Target, an XRE family transcriptional regulator from Eubacteriales (possibly one domain of it): MPIRYKVNIIAALKEAGYSTYKLRKEKLLGEATLQKFRNEELVSWDNIATVCQLLCCQPGDLMEYIPEQPHPQEGV
Starting binder, a nanobody: QVQLAESGGGLVQPGGSLRLSCSASGGDISKSLLGWYRQAPGKQRELVASITDEDTGRTNYADSVKGRFTISRDNVEKRVYLEMNNLKPEDTAVYYCNALRRLVSYWGQGTQVTVSS

Predicted complex (target, then binder):
């Protein structure tokens, strides 16, 4: 699916004062979700909403649709 | 383009109180993450407190200021405040106002806070 994060979510949260330690400690995002962000994997819409709330942004600020050429075997 | 201006800094004795104010012009901050950062000489700038947009209003504080500092926002007057109580010499720094919206940050010029006998 050619929807990709256009920003480093973990880095953006850290800039806003939310280290991964603090995010877990305050039960805002779980360790599994944080690992999915590190791996640029899909997360639940509830998790996207939490990020948008903390960064005061919209989902479109975090991700974009990019139609790509079909070369999937080298995409990771 | 949002422009931010801090005020309310000054010299205060340990245990004293100050209220910092940050005014915004040139844009709407109601949807912005607003924050106060500080930088002491020779140290890196650190988050002091932040408050999310007006609909959510979630606050975030550095551990070193919890229970002593309070952030608040006034979206009608386009201001953000930092109430600082029980001030300590370690709180001495230049304090900066920040507004973040859609991953774009705007910074104020800073206001000096000095806590000294």
């Amino acid at each position: 699916m050619p929807i990709r994060y256009k920003v480093n979510i973990i880095a953006a949260l850290k800039e806003a004062g939310y280290s991964t330690y603090k995010l877990r400690k305050e039960k805002l995002l779980g360790e599994a979700t944080l690992q999915k962000f590190r791996n640029e994997e899909l997360v639940s819409w509830d998790n996207i909403a939490t990020v948008c709330q903390l960064l005061c942004c919209q989902p479109g600020d975090l991700m974009e649709y990019i139609p790509e050429q079909p070369h999937p075997q080298e995409g990771v | 383009q949002v422009q931010l201006a801090e005020s309310g800094g000054g010299l205060v004795q340990p245990g004293g109180s100050l209220r910092l104010s940050c005014s915004a012009s040139g844009g709407d901050i109601s949807k912005s993450l607003l924050g106060w950062y500080r930088q002491a000489p020779g140290k890196q700038r650190e988050l002091v407190a932040s408050i999310t947009d007006e609909d959510t209003g979630r606050t975030n504080y550095a551990d070193s200021v919890k229970g002593r500092f309070t952030i608040s926002r006034d979206n009608v007057e386009k201001r953000v405040y930092l109430e600082m109580n029980n001030l300590k010499p370690e709180d001495t720094a230049v304090y900066y106002c920040n507004a973040l919206r859609r991953l774009v940050s705007y910074w104020g010029q800073g206001t000096q806070v000095t806590v000294s006998s």

Residues are numbered sequentially along each chain as shown. XRE family proteins typically bind DNA through a helix-turn-helix fold. Every structure and binding outcome below was computed by a structure prediction model, and none was measured in a laboratory.

The site on the target mixed two kinds of surface. One part was greasy, with V7, L28, L54, L55, C56 and C57. The other was polar or charged, with the acids E15, E26 and D61 and the base K22. Between them, G17 and Y18 offered a loop with exposed backbone.

In the starting design, the binder's L33 (CDR1) and T52 and D53 (CDR2) sat against the target's C56, while T56 lay against Q53. R58 formed a salt bridge with E26 and rested on L28. From the framework, the Y37 side chain hydrogen-bonded to the backbone of E15, L47 touched G17, N60 bonded to K22 and to the backbone of G17, and the backbone of Y61 also bonded to K22. In CDR3, R102 paired with D61 and L103 met V7.

Each step below changed the working design, meaning the best one so far. The heading names the mutations, so pause there and guess before reading on.

## Step 1: S32A

Given S32A, in CDR1, the variant was expected to fall short of the working design in binding the target, so the starting design stayed in place. S32 had made only slight contact with the target's C56. With alanine there, the model no longer settled on a reliable placement for the binder. Removing one small hydroxyl does not obviously account for that, and the contacts offer no better explanation.

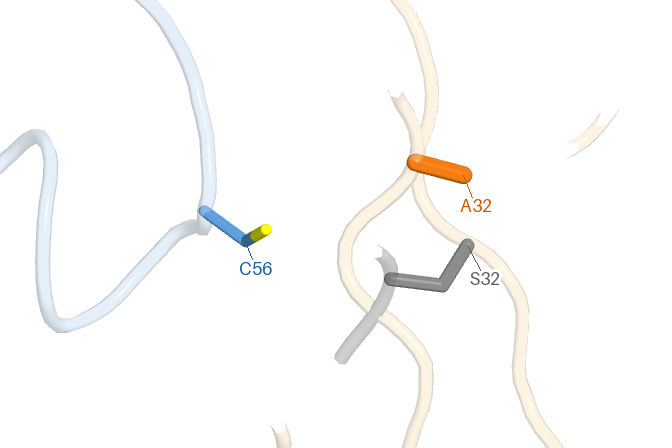
Close-up of S32A beside the target's C56, with the old side chain in gray, the new one in orange and the target in blue. The close-ups each come from a single predicted structure, whose polar contacts are dashed; the description keeps to bonds found in a majority of the models.

## Step 2: K31D/T52V/R102P

With K31D, T52V and R102P adopted together, the target was predicted to be held more weakly, and the working design was kept. K31 had only grazed C56, T52 had rested against it, and R102 had paired with D61. None of these contacts could be confirmed in the variant, whose pose was unreliable. Proline cannot form a salt bridge, so losing the R102 charge may have contributed, but the three mutations were never separated.

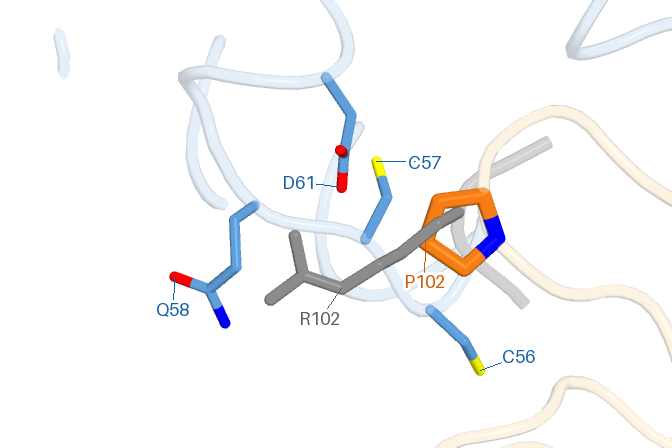
Close-up of R102P, laid onto the earlier design's pose, near the target's C56, C57, Q58 and D61.

## Step 3: S50N

Computed for S50N, in CDR2: tighter binding to the target. The mutation was carried forward. S50 had lightly touched the target's A16, whereas the N50 side chain hydrogen-bonded to A16's backbone. The salt bridge between R102 and D61 dropped out of the model at the same time. The longer, polar amide probably helped by reaching a backbone partner that serine had not engaged.

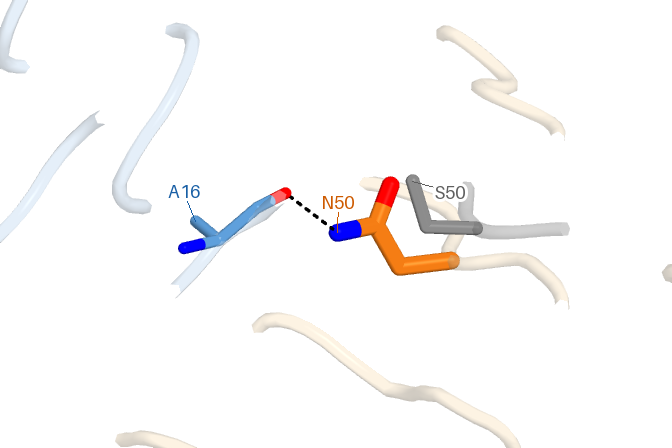
Close-up of S50N at the target's A16.

## Step 4: N50Y

Grafting N50Y onto the working design was predicted to loosen its grip on the target by a wide margin, so N50 stayed. The asparagine's hydrogen bond to the backbone of A16 was no longer seen, and no dependable pose replaced it. Tyrosine is much bulkier than serine or asparagine, and it was probably too large for this spot.

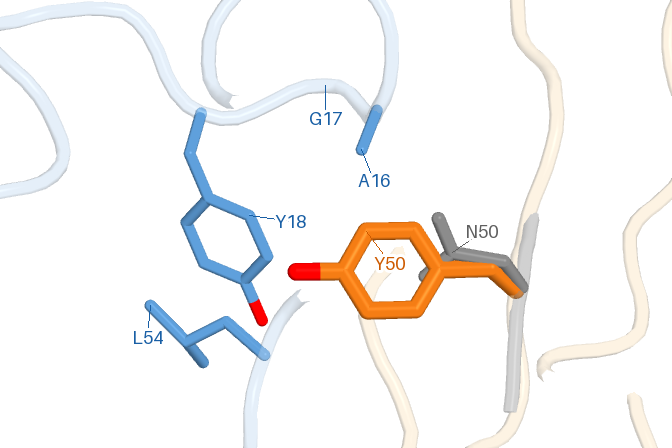
Close-up of N50Y, laid onto the earlier design's pose, near the target's A16, G17, Y18 and L54.

## Step 5: L33V

The L33V variant's predicted binding to the target roughly paralleled that of the working design, and L33 was retained. The leucine, in CDR1, had rested on C56; the valine touched both C56 and L55. The salt bridge between R102 and D61 also reappeared, with no clear predicted gain. Both side chains are hydrophobic, which probably explains why they were interchangeable here.

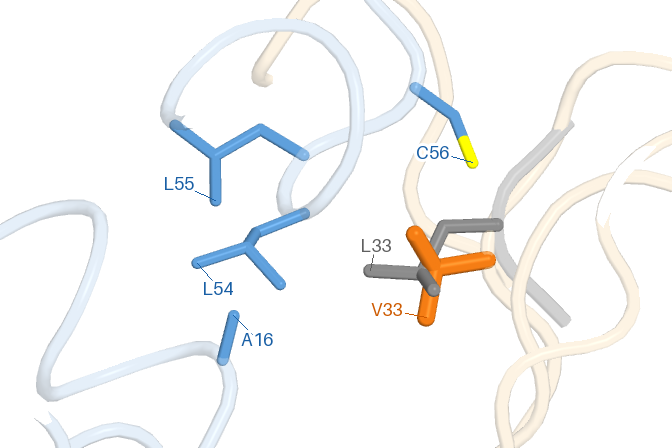
Close-up of L33V near the target's A16, L54, L55 and C56.

## Step 6: L33Y

When L33Y was put into the binder, predicted affinity for the target held about level, and L33 again stayed. The tyrosine side chain hydrogen-bonded to the backbone of Q53 and lay against Q53 and C56. Elsewhere, L100 met L55, and R102 gained a salt bridge with D61 and a backbone bond to C56. Against that, Y37 lost its bond to E15, N50 lost its bond to A16, and T52 left C56. These gains and losses may simply have offset each other.

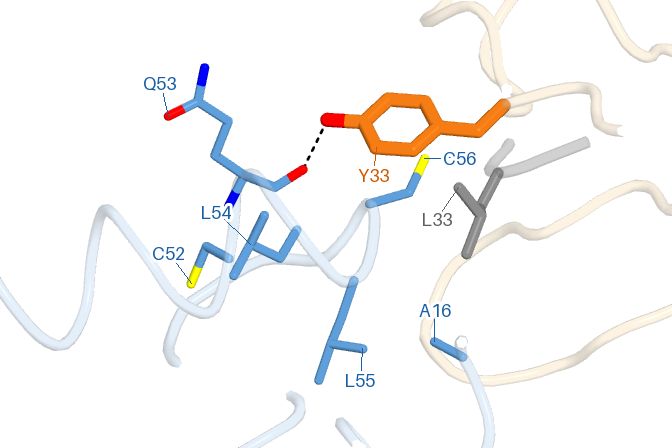
Close-up of L33Y near the target's A16, C52, Q53, L54, L55 and C56.

## Step 7: L100K

Given L100K, in CDR3, the variant was expected to surpass the working design in binding the target by a large margin, and it became the new working design. L100 had lightly brushed L55. K100 made no lasting contact of its own, though the salt bridge between R102 and D61 returned. A positive charge near the acidic E15 may have helped, but the contacts in this model do not fully explain so large a change.

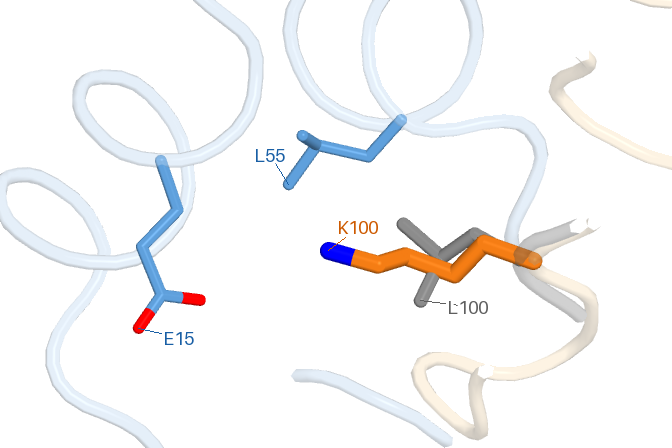
Close-up of L100K near the target's E15 and L55.

## Step 8: S32A

With S32A adopted, now in a binder carrying N50 and K100, the target was predicted to be held about as tightly as before. S32 was kept for the time being. Serine and alanine both made only faint contact with C56, so their similar size probably mattered more than the hydroxyl. K100 now formed a salt bridge with E15, yet no clear predicted gain followed.

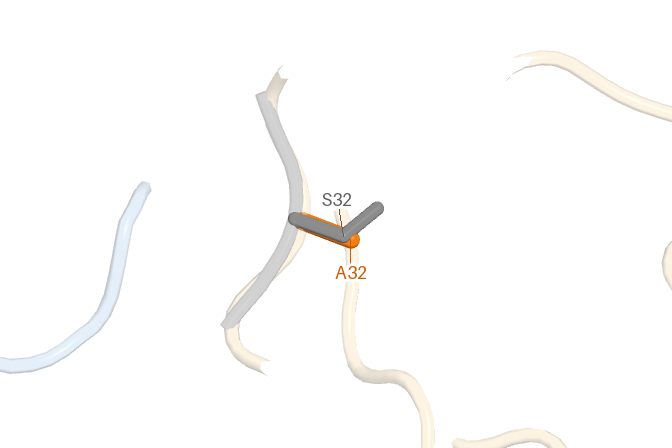
Close-up of S32A, with no target residue close enough to be drawn.

## Step 9: D53S

Computed for D53S, in CDR2: essentially unaltered binding to the target. D53 stayed. The aspartate had touched C56 only lightly, and the serine did the same. The acid's charge had no partner on the target, which probably explains why losing it cost little.

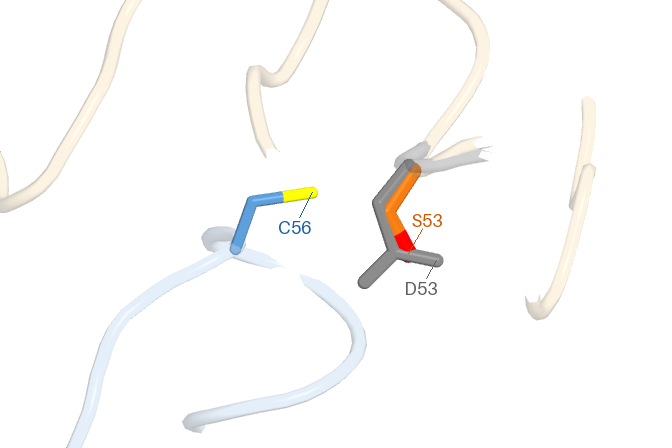
Close-up of D53S near the target's C56.

## Step 10: S105N

Grafting S105N onto the working design was predicted to leave its grip on the target about unchanged, and S105 remained. This CDR3 serine had no lasting contact with the target, while the asparagine just reached E15. K100 again paired with E15. Such a slight new touch probably added little.

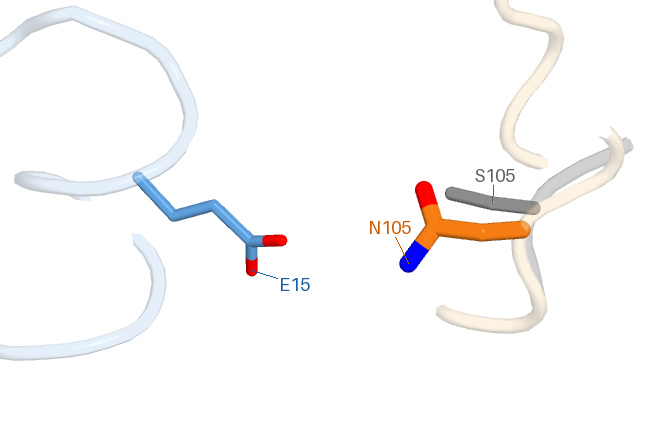
Close-up of S105N near the target's E15.

## Step 11: S32A/R101M/R102H

The S32A/R101M/R102H variant's predicted binding to the target outperformed the working design, and all three mutations were carried forward. A32 touched C56 as faintly as S32 had. R101 lost its light contact with C56 on becoming methionine. H102 exchanged the arginine's salt bridge with D61 for a hydrogen bond and still rested against that residue, while K100 paired with E15. S32A alone had been neutral in this background, so the gain probably involved R101M, R102H or the combination, but the step cannot say which.

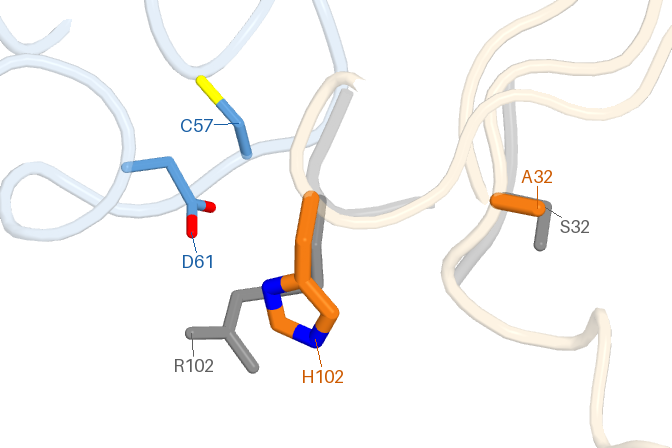
Close-up of R102H and S32A near the target's C57 and D61.

## Step 12: A32Y

When A32Y was put into the binder, predicted affinity for the target fell, and A32 was kept. The large tyrosine touched C56 no more firmly than the alanine had, and the salt bridge between K100 and E15 disappeared. The added bulk probably disturbed its surroundings without earning a contact in return.

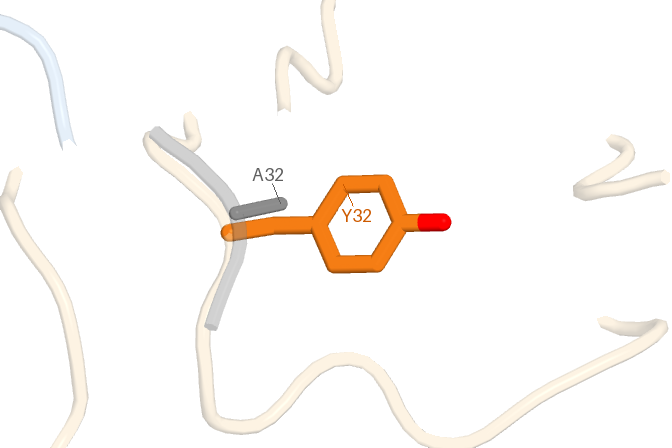
Close-up of A32Y, with no target residue close enough to be drawn.

## Step 13: L103F

Given L103F, in CDR3, the variant was expected to fall short of the working design in binding the target, so L103 stayed. The leucine already touched V7, L55, C57 and D61, and the phenylalanine added A12 and L62. Meanwhile L33 lost L55, Y37 lost its bond to E15, and Y61 lost its backbone bond to K22. The larger ring probably gained local contact at the expense of the rest of the interface.

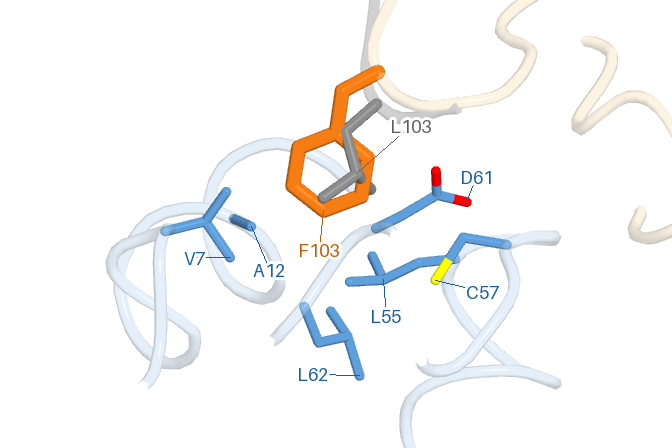
Close-up of L103F near the target's V7, A12, L55, C57, D61 and L62.

## Step 14: K31M/A32I/L33I

With K31M, A32I and L33I adopted together, the target was predicted to be held far more weakly, and none was kept. K31 and A32 had made faint contact with C56, and L33 had rested on L55 and C56. The variant gave no trustworthy pose in which to trace these contacts. Three neighboring CDR1 residues changed at once, so the fault cannot be assigned to any one of them.

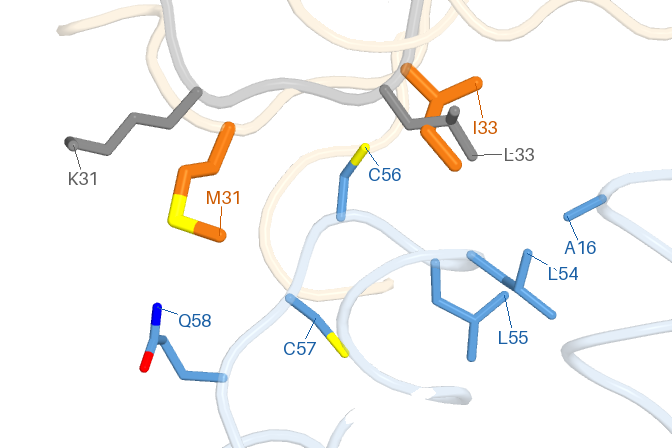
Close-up of L33I and K31M near the target's A16, L54, L55, C56, C57 and Q58.

## Step 15: D53I

Computed for D53I: about the same binding to the target, and D53 stayed. The isoleucine settled more fully against C56 than the aspartate had. That extra hydrophobic contact brought no clear predicted benefit, perhaps because it lay at a spot that contributed little.

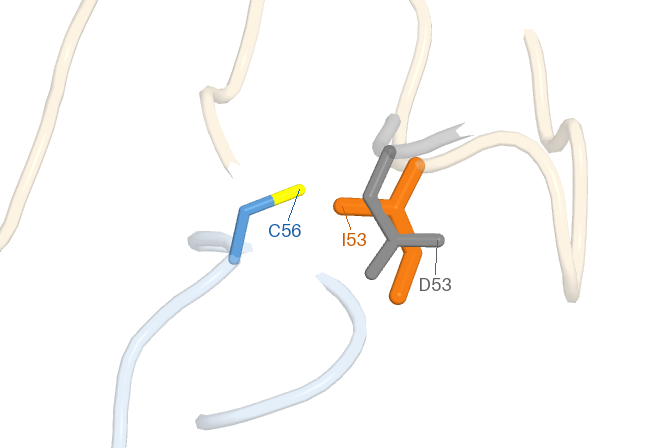
Close-up of D53I near the target's C56.

## Step 16: R58K

Grafting R58K onto the working design was predicted to leave its grip on the target about unchanged, and R58 was retained. Arginine and lysine both formed a salt bridge with E26 and rested on L54, and the lysine also touched Y18. The shared positive charge probably explains the match.

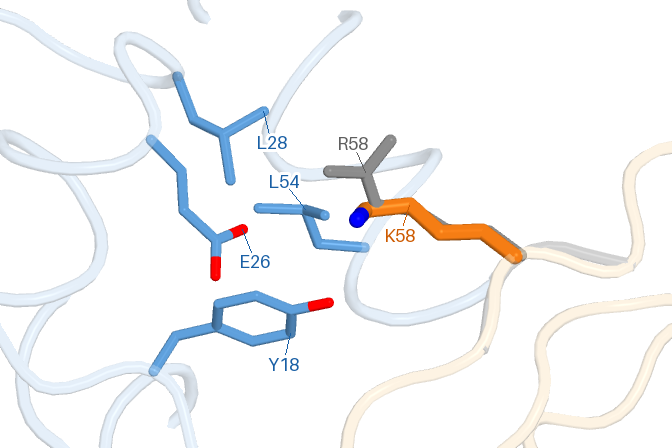
Close-up of R58K near the target's Y18, E26, L28 and L54.

## The final design

The best design overall was the one from step 11, which differs from the start by S32A, S50N, L100K, R101M and R102H. It was predicted to bind far better than the starting design, with a confidently modelled interface.

Final binder: QVQLAESGGGLVQPGGSLRLSCSASGGDISKALLGWYRQAPGKQRELVANITDEDTGRTNYADSVKGRFTISRDNVEKRVYLEMNNLKPEDTAVYYCNAKMHLVSYWGQGTQVTVSS

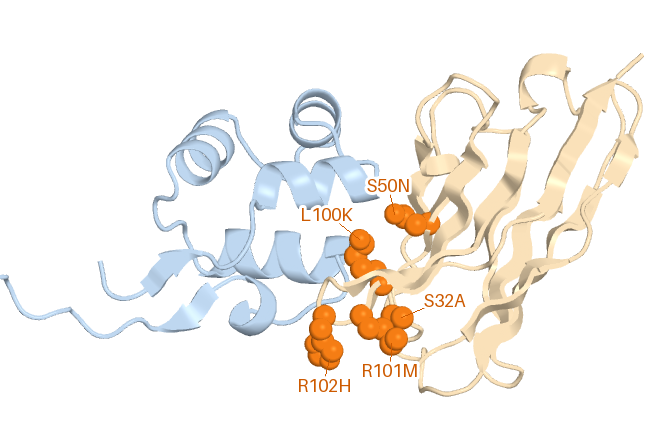
The whole final complex, with the target in pale blue, the binder in pale orange and the side chains that differ from the start shown as orange spheres.

## What this target wants from a binder

The predictions favor a binder that answers each part of the site in kind. Facing the acids, they favor positive or polar side chains. Lysine at 100 brought the largest single gain and often paired with E15, and either arginine or lysine at 58 served E26. At 102, both arginine and histidine engaged D61; histidine arrived in a winning combination, so its own share is unknown.

At position 50, a medium-sized polar side chain is favored: asparagine reached the backbone of A16, while tyrosine was sharply disfavored. Against L55 and C56, position 33 accepted leucine, valine or tyrosine about equally. Leucine at 103 suited the greasy patch around V7, L55 and C57 better than phenylalanine did.

Position 32 is best kept small, since tyrosine was predicted to weaken binding, although alanine's effect depended on the rest of the binder. Position 53 accepted acidic, polar and greasy residues alike, so it offers little to gain. The framework contacts from Y37, N60 and Y61 to E15, G17 and K22 were never mutated, but they persist in the final design and seem worth preserving.

The main things to avoid are bulk at positions 32 and 50, and new contacts that cost old ones elsewhere. Changing several CDR1 residues together also fared badly, though which of them was to blame remains open.